The target is a YdhG-like domain-containing protein from Bacteroidota.

Target sequence: MASEIAELDNYYLKHPEPIQGCLLALKSIILAADKEISHERIYQIPFFCYKGKKLCFLWVNRKKLLLGFVEDKSLFPKIPGVRSKDQFSTMIIDPNADLPLEIILKNLQDGIAKYDRL

Starting minibinder sequence: SNMSAEELIKKALELLEEAKKEGLSMDEAMAKVIKFLEENPVTAEELYEVLEAGEEFEERFGQ

Modelled complex:
Amino acid sequence: MASEIAELDNYYLKHPEPIQGCLLALKSIILAADKEISHERIYQIPFFCYKGKKLCFLWVNRKKLLLGFVEDKSLFPKIPGVRSKDQFSTMIIDPNADLPLEIILKNLQDGIAKYDRL
Amino acid sequence: SNMSAEELIKKALELLEEAKKEGLSMDEAMAKVIKFLEENPVTAEELYEVLEAGEEFEERFGQ
Repeated sequence: MASEIAELDNYYLKHPEPIQGCLLALKSIILAADKEISHERIYQIPFFCYKGKKLCFLWVNRKKLLLGFVEDKSLFPKIPGVRSKDQFSTMIIDPNADLPLEIILKNLQDGIAKYDRL
Repeated sequence: SNMSAEELIKKALELLEEAKKEGLSMDEAMAKVIKFLEENPVTAEELYEVLEAGEEFEERFGQ
């Protein structure tokens, strides 16, 4: 059985360019945003956690590169009747364009600050 | 789109029930759900809604 690290690497490497290079760049940017961010395989896809709490994930669906910023349910329980889209934001990343770094970093910093205020 | 979020959740819960009856772990069961979602035009919001429903499924059957 492949290790979790090898399975995470395989997730990135299975995609064709330019998606693969873009995913790897995003991985590096997210991990560099804070030393307490860990790279984890959750639900078979790459998640990034801050001090063990889910912060964001990367997913490729039908060649669309998706970056989702989430709230960890252990700290922010799902409220019955409130849709997930009203509680987190997502971005579709164009792998052929410059990355919107200011927006990405703001969302990461907002999520980190939310967890630190608890 | 082809399927609504409600239809995606219903199908995902069916897959989880089947996997549980087969004795698969929750990780193995969720892998089947992710594969199903990747075969369909699903948004990131819909993905996360399905994932949350799967966590609720696990919590109910973990009690």

All structures here are computed, as is every verdict on whether a change strengthens, weakens or maintains binding; nothing is measured.

## L47P and Y48V

Both replacements fall in binder helix 3. L47 rests against target F57 and W59, while Y48 touches target V70 and F88 and hydrogen-bonds to the backbone of E71. The variant is a far poorer predicted binder, so the starting design remains the current lead. No reliable bound structure emerges. Proline probably disrupts the helix, though the two effects cannot be separated here.

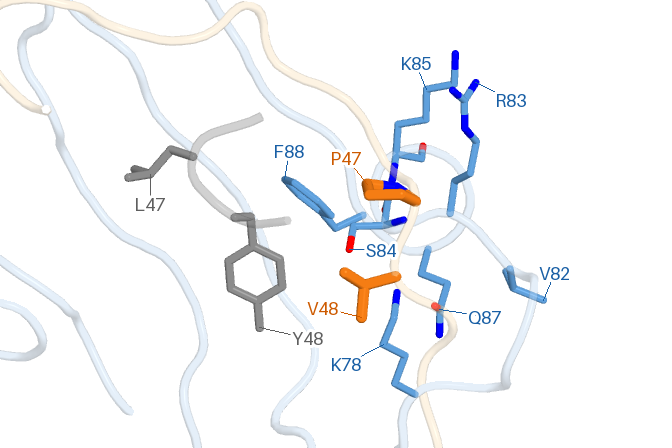
L47P and Y48V laid onto the earlier design's pose near target K85 and F88, with old side chains gray, new ones orange and target residues blue. In every panel, a dashed line is a polar contact in that particular model; the text counts only contacts that most of the models share.

## P41M and T43Y

In the loop between binder helices 2 and 3, P41 lies against target R62 and T43 grazes target W59 and L66. The predicted effect is negative, and both replacements are dropped. The model cannot place this variant with confidence. Losing the rigid proline may loosen the loop, or the tyrosine may crowd it.

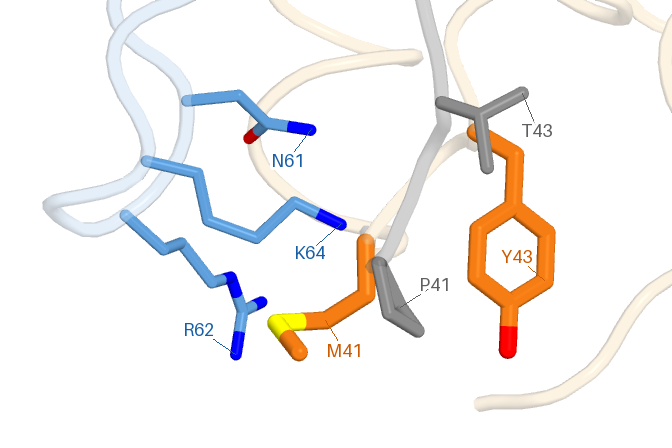
P41M and T43Y beside target N61, R62 and K64.

## L47F and Y48V

This variant alters binder L47, which touches target F57 and W59, and Y48, which reaches target V70, E71 and F88. It is superior by the score and becomes the current lead. F47 keeps the leucine's partners and adds L66, while V48 sits against F88 and T90. In helix 2, binder D27 and A31 gain contact with target Y43. A phenyl ring plausibly fills the hydrophobic patch better, but neither replacement can be credited alone.

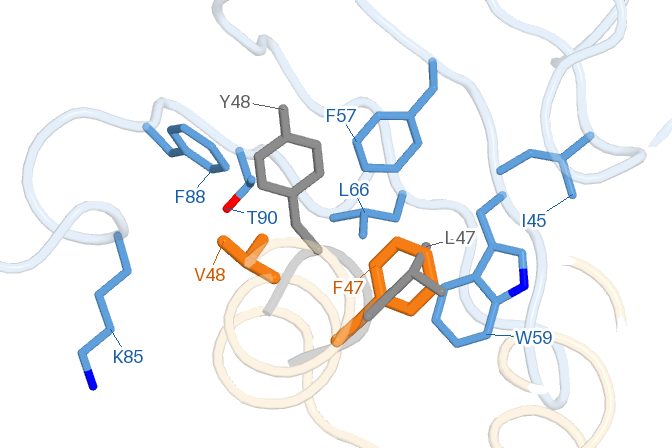
L47F and Y48V with target F57, W59, L66, F88 and T90.

## V42H

In the current lead, binder loop residue V42 only brushes target N61. Histidine here gives a poorer predicted binder and is not kept. H42 reaches target W59, but binder L37 loses its contact with that ring. The histidine may displace a useful neighbor, a cost apparently not repaid by a new salt bridge from binder E59 to target K78.

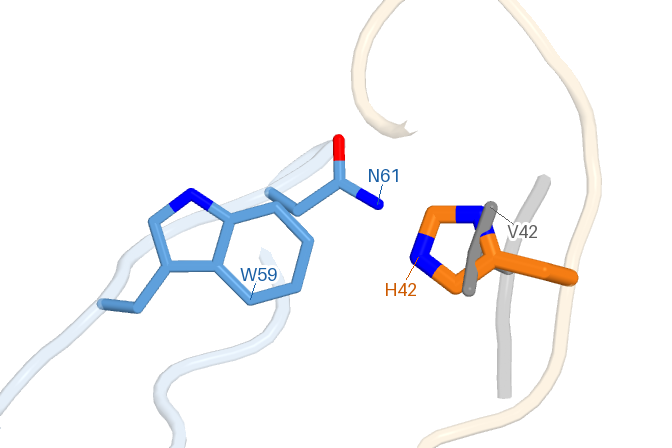
V42H next to target W59 and N61.

## D27L

Binder D27, in helix 2, leans on target Y43 and hydrogen-bonds to its backbone. The predicted effect of leucine is strongly negative, and the aspartate stays. No trustworthy pose is found. A leucine side chain cannot form hydrogen bonds, which suggests that this target loop needs a polar partner.

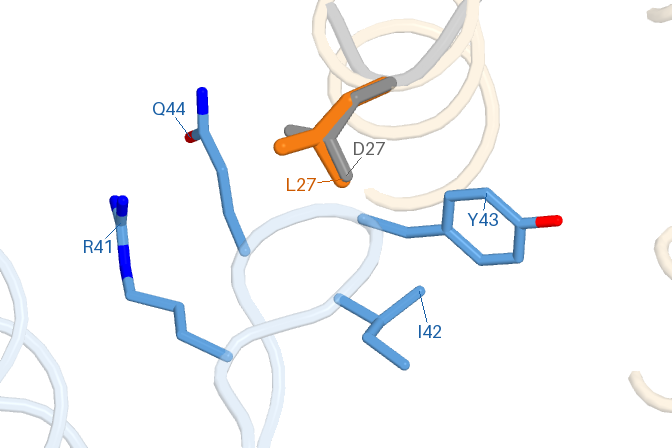
D27L laid onto the earlier design's pose, beside target R41, Y43 and Q44.

## E39R

Binder E39, at the end of helix 2, has a backbone hydrogen bond with target R62. The score is essentially unchanged by arginine, and the current lead stands. R39 makes only slight contact with R62. Since reversing the charge matters so little, this side chain probably contributes little.

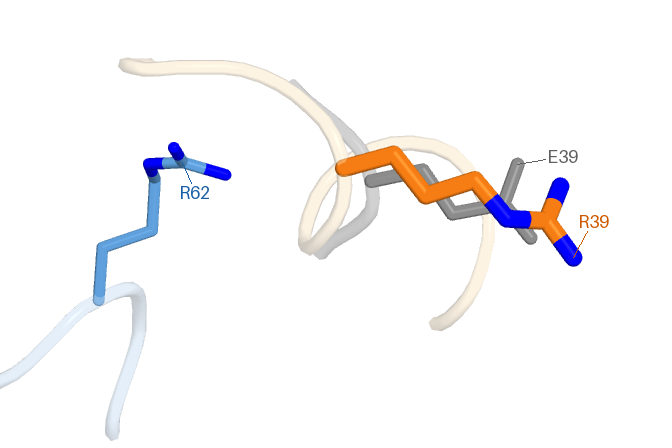
E39R near target R62.

## F47E and E55H

In binder helix 3, F47 nestles against target F57, W59 and L66, and E55 touches target K73. The variant is far inferior by the score and is discarded. Its placement on the target is uncertain. Putting a charge into the hydrophobic patch is a likely cause, although removing an acid near a lysine could also contribute.

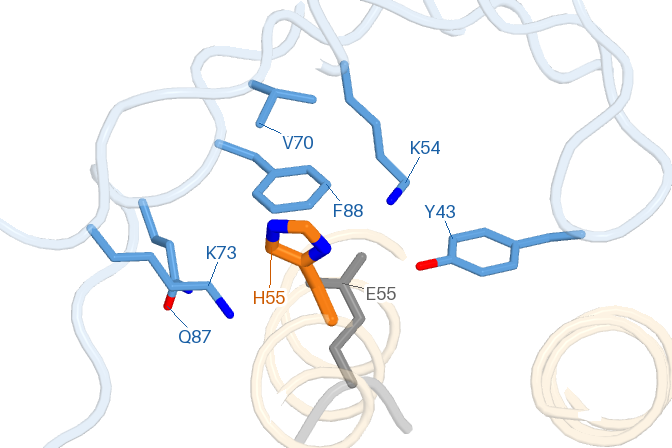
E55H among target Y43, K54, K73 and F88.

## N40H

Binder loop residue N40 has backbone hydrogen bonds with target N61 and R62. The histidine variant is a better predicted binder and takes over as the current lead. H40 makes the same bonds, so the contacts do not explain the gain.

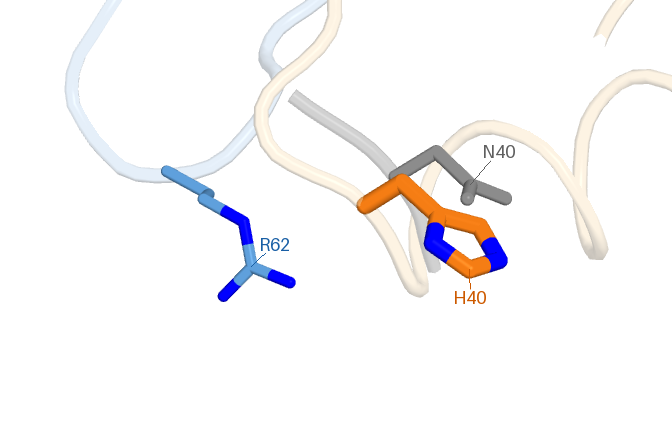
N40H beside target R62.

## I34Q

Binder I34, in helix 2, touches target Y43, I45 and W59. Glutamine is inferior by the score and is not adopted. Q34 hydrogen-bonds to W59 and the Y43 backbone and touches Q44, while binder D27 gains a salt bridge to target R41. However, binder D27 and A31 no longer rest on Y43, and E38 loses its hydrogen bond to W59. The new polar contacts seem a poor trade for the original hydrophobic fit.

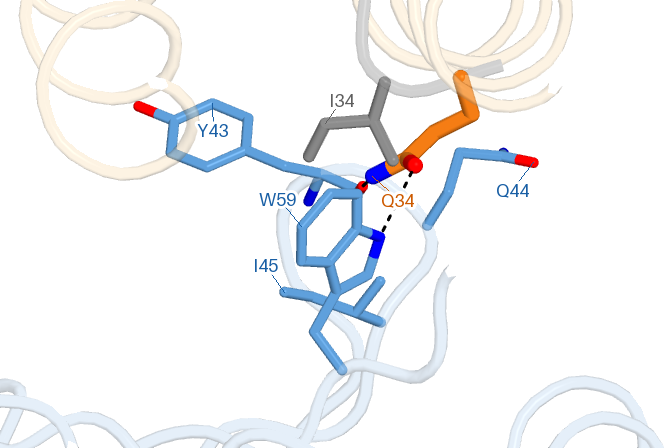
I34Q with target Y43, Q44, I45 and W59.

## E38D

Binder E38, in helix 2, both lies along target W59 and hydrogen-bonds to it. Shortening it to aspartate has a large negative predicted effect, so glutamate is retained. D38 keeps the hydrogen bond but no longer covers the ring, and binder A31 loses target Y43. Glutamate's extra methylene probably lets it do both jobs.

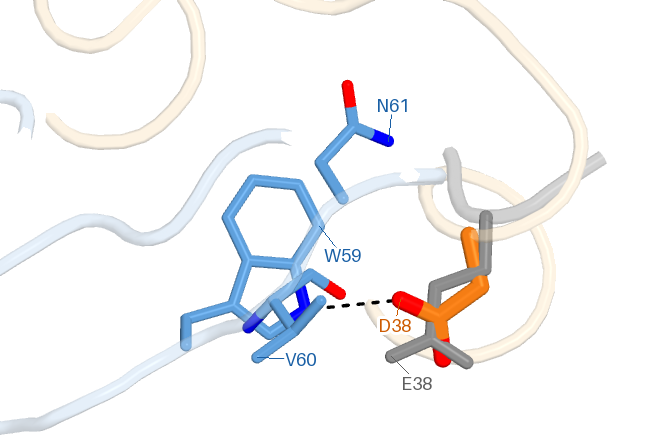
E38D near target W59, V60 and N61.

## A31Y

Binder A31, in helix 2, sits against target Y43 and Q44. Tyrosine makes a much poorer predicted binder, leaving the current lead in place. Binder Y31 touches only Q44, and D27 also stops resting on target Y43. The bulky ring likely keeps the helix from settling against this loop.

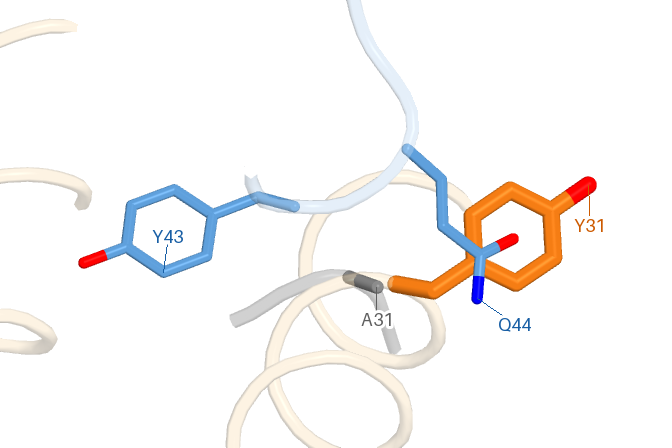
A31Y beside target Y43 and Q44.

## E56D

Binder E56, in helix 3, has no consistent contact with the target. The predicted effect of aspartate is positive, and this variant is the new current lead. D56 forms a salt bridge with target K78, touches R83 and hydrogen-bonds to both the side chain and backbone of S84. Binder E55 adds hydrogen bonds with target K73 and Q87. The shorter acid may hold its charge in a better position for this basic, polar region.

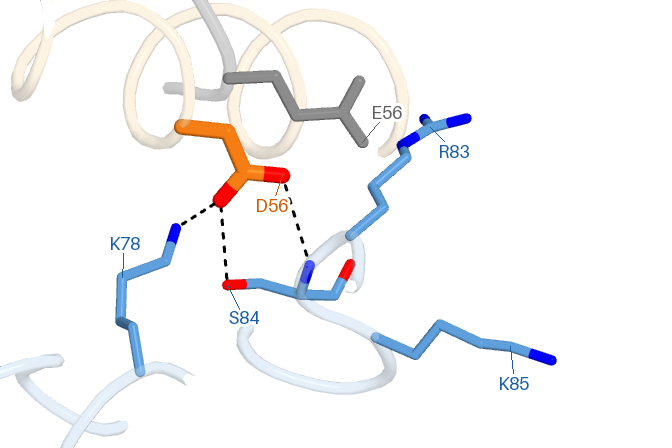
E56D with target K78, R83, S84 and K85.

## I34Q with D56 present

Glutamine again replaces binder I34, which contacts target Y43, I45 and W59. The variant is far inferior by the score, and isoleucine stays. Q34 bonds to W59 and the Y43 backbone as before, but the binder shifts on the target, and binder D27 and A31 lose their hold on Y43. This suggests that isoleucine helps seat the whole helix.

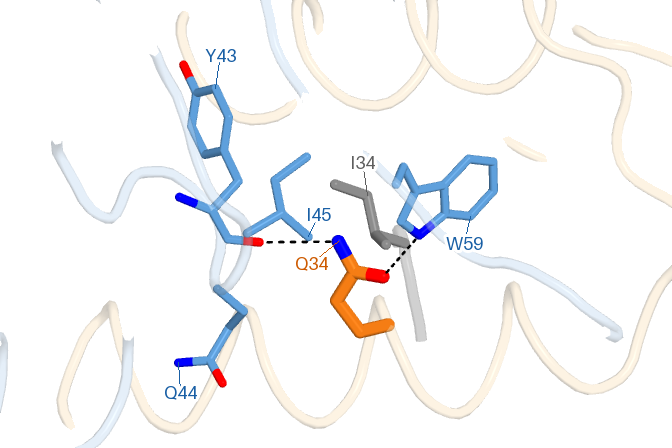
I34Q among target Y43, Q44, I45 and W59.

## M26F

Binder M26, early in helix 2, makes only glancing contact with target Y43. Phenylalanine yields a better predicted binder and is carried into the current lead. F26 sits firmly against Y43, although binder E55 loses contact with target F88. Pairing two aromatic rings probably buries more of the tyrosine.

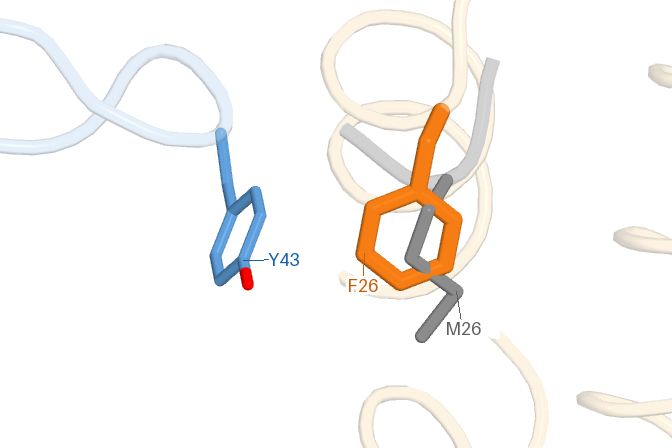
M26F next to target Y43.

## L15I and I34Q

Binder L15, in helix 1, has no lasting target contact, whereas I34 touches target Y43, I45 and W59. Together the replacements have a strongly negative predicted effect, and neither is kept. I15 stays off the interface, Q34 touches only Q44, and binder D27 and A31 again lose Y43. The results for I34Q alone make it the likelier cause.

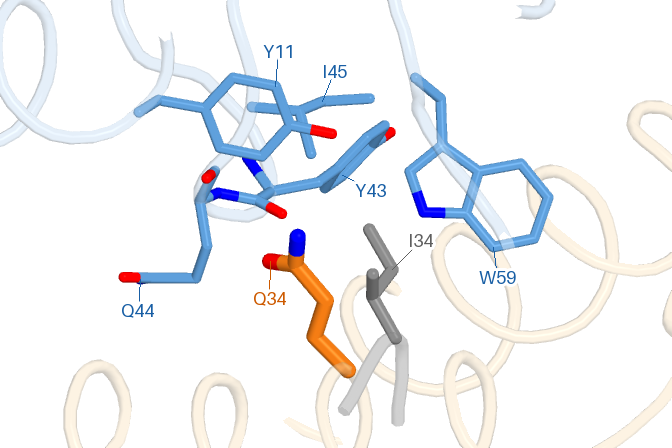
I34Q with target Y43, Q44, I45 and W59.

## L51V

Binder L51, in helix 3, rests on target F57. The valine variant is a poorer predicted binder and is set aside. V51 loses F57 and merely skims Y43, while binder H40 and P41 lose contacts with target R62. Valine is probably too short to reach F57 and is also less suited to a helix.

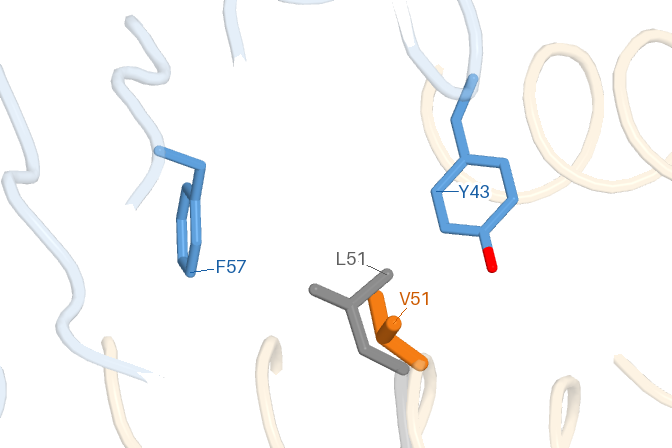
L51V near target Y43 and F57.

## A44V

Binder A44, at the start of helix 3, touches target L66. Valine is far inferior by the score, so alanine remains. V44 contacts T90 and I92 as well as L66, but binder E55 loses contact with target Y43. Despite touching more residues, the branched side chain may wedge the helix out of position.

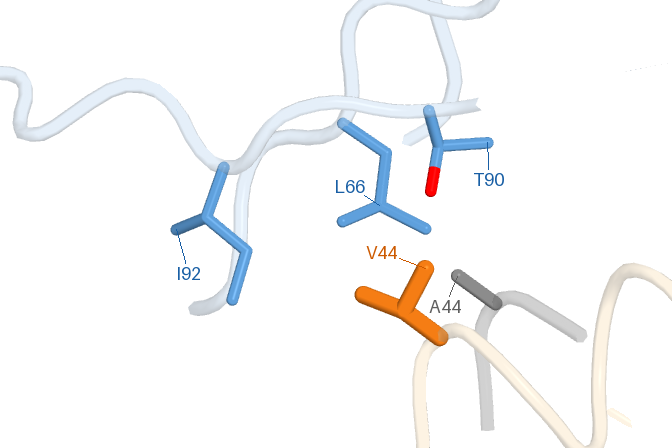
A44V against target L66, T90 and I92.

## The final design

The best design overall carries M26F, N40H, L47F, Y48V and E56D. It is a far better predicted binder than the start, with a confidently modelled interface.

Final sequence: SNMSAEELIKKALELLEEAKKEGLSFDEAMAKVIKFLEEHPVTAEEFVEVLEAGEDFEERFGQ

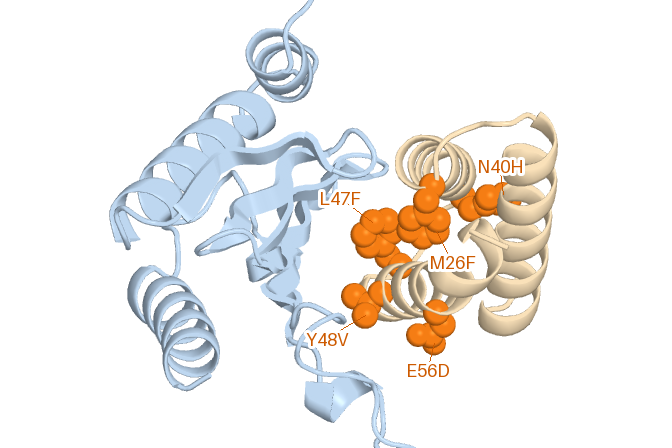
The final complex, with the target pale blue, the binder pale orange and side chains that differ from the start as orange spheres.

## What the target wants

The predictions favor close hydrophobic contact around target Y43, F57 and W59. Binder F26, D27, M30, A31 and I34 surround Y43, with an aromatic ring preferred at 26, a hydrogen-bonding side chain at 27, a small one at 31 and a hydrophobic one at 34. Target W59 is covered by binder I34, L37, E38 and F47, and position 38 appears to need glutamate's full length. In helix 3, the predictions favor alanine at 44, leucine at 51 and the pairing of F47 with V48.

Polar contacts complete the interface. The binder backbone at 39 and 40 bonds with the target's N61 and R62, with histidine favored at 40, and binder E55 engages target Y43, K54 and K73. Aspartate is favored at 56, although its contacts do not persist in the final model.

The predictions argue against extra bulk at binder positions 31 and 44, shorter side chains at 38 and 51, leucine at 27, glutamine at 34 and histidine at 42. Proline or glutamate at 47 and the changes at 41 and 43 also look unfavorable, though each appears only in a pair.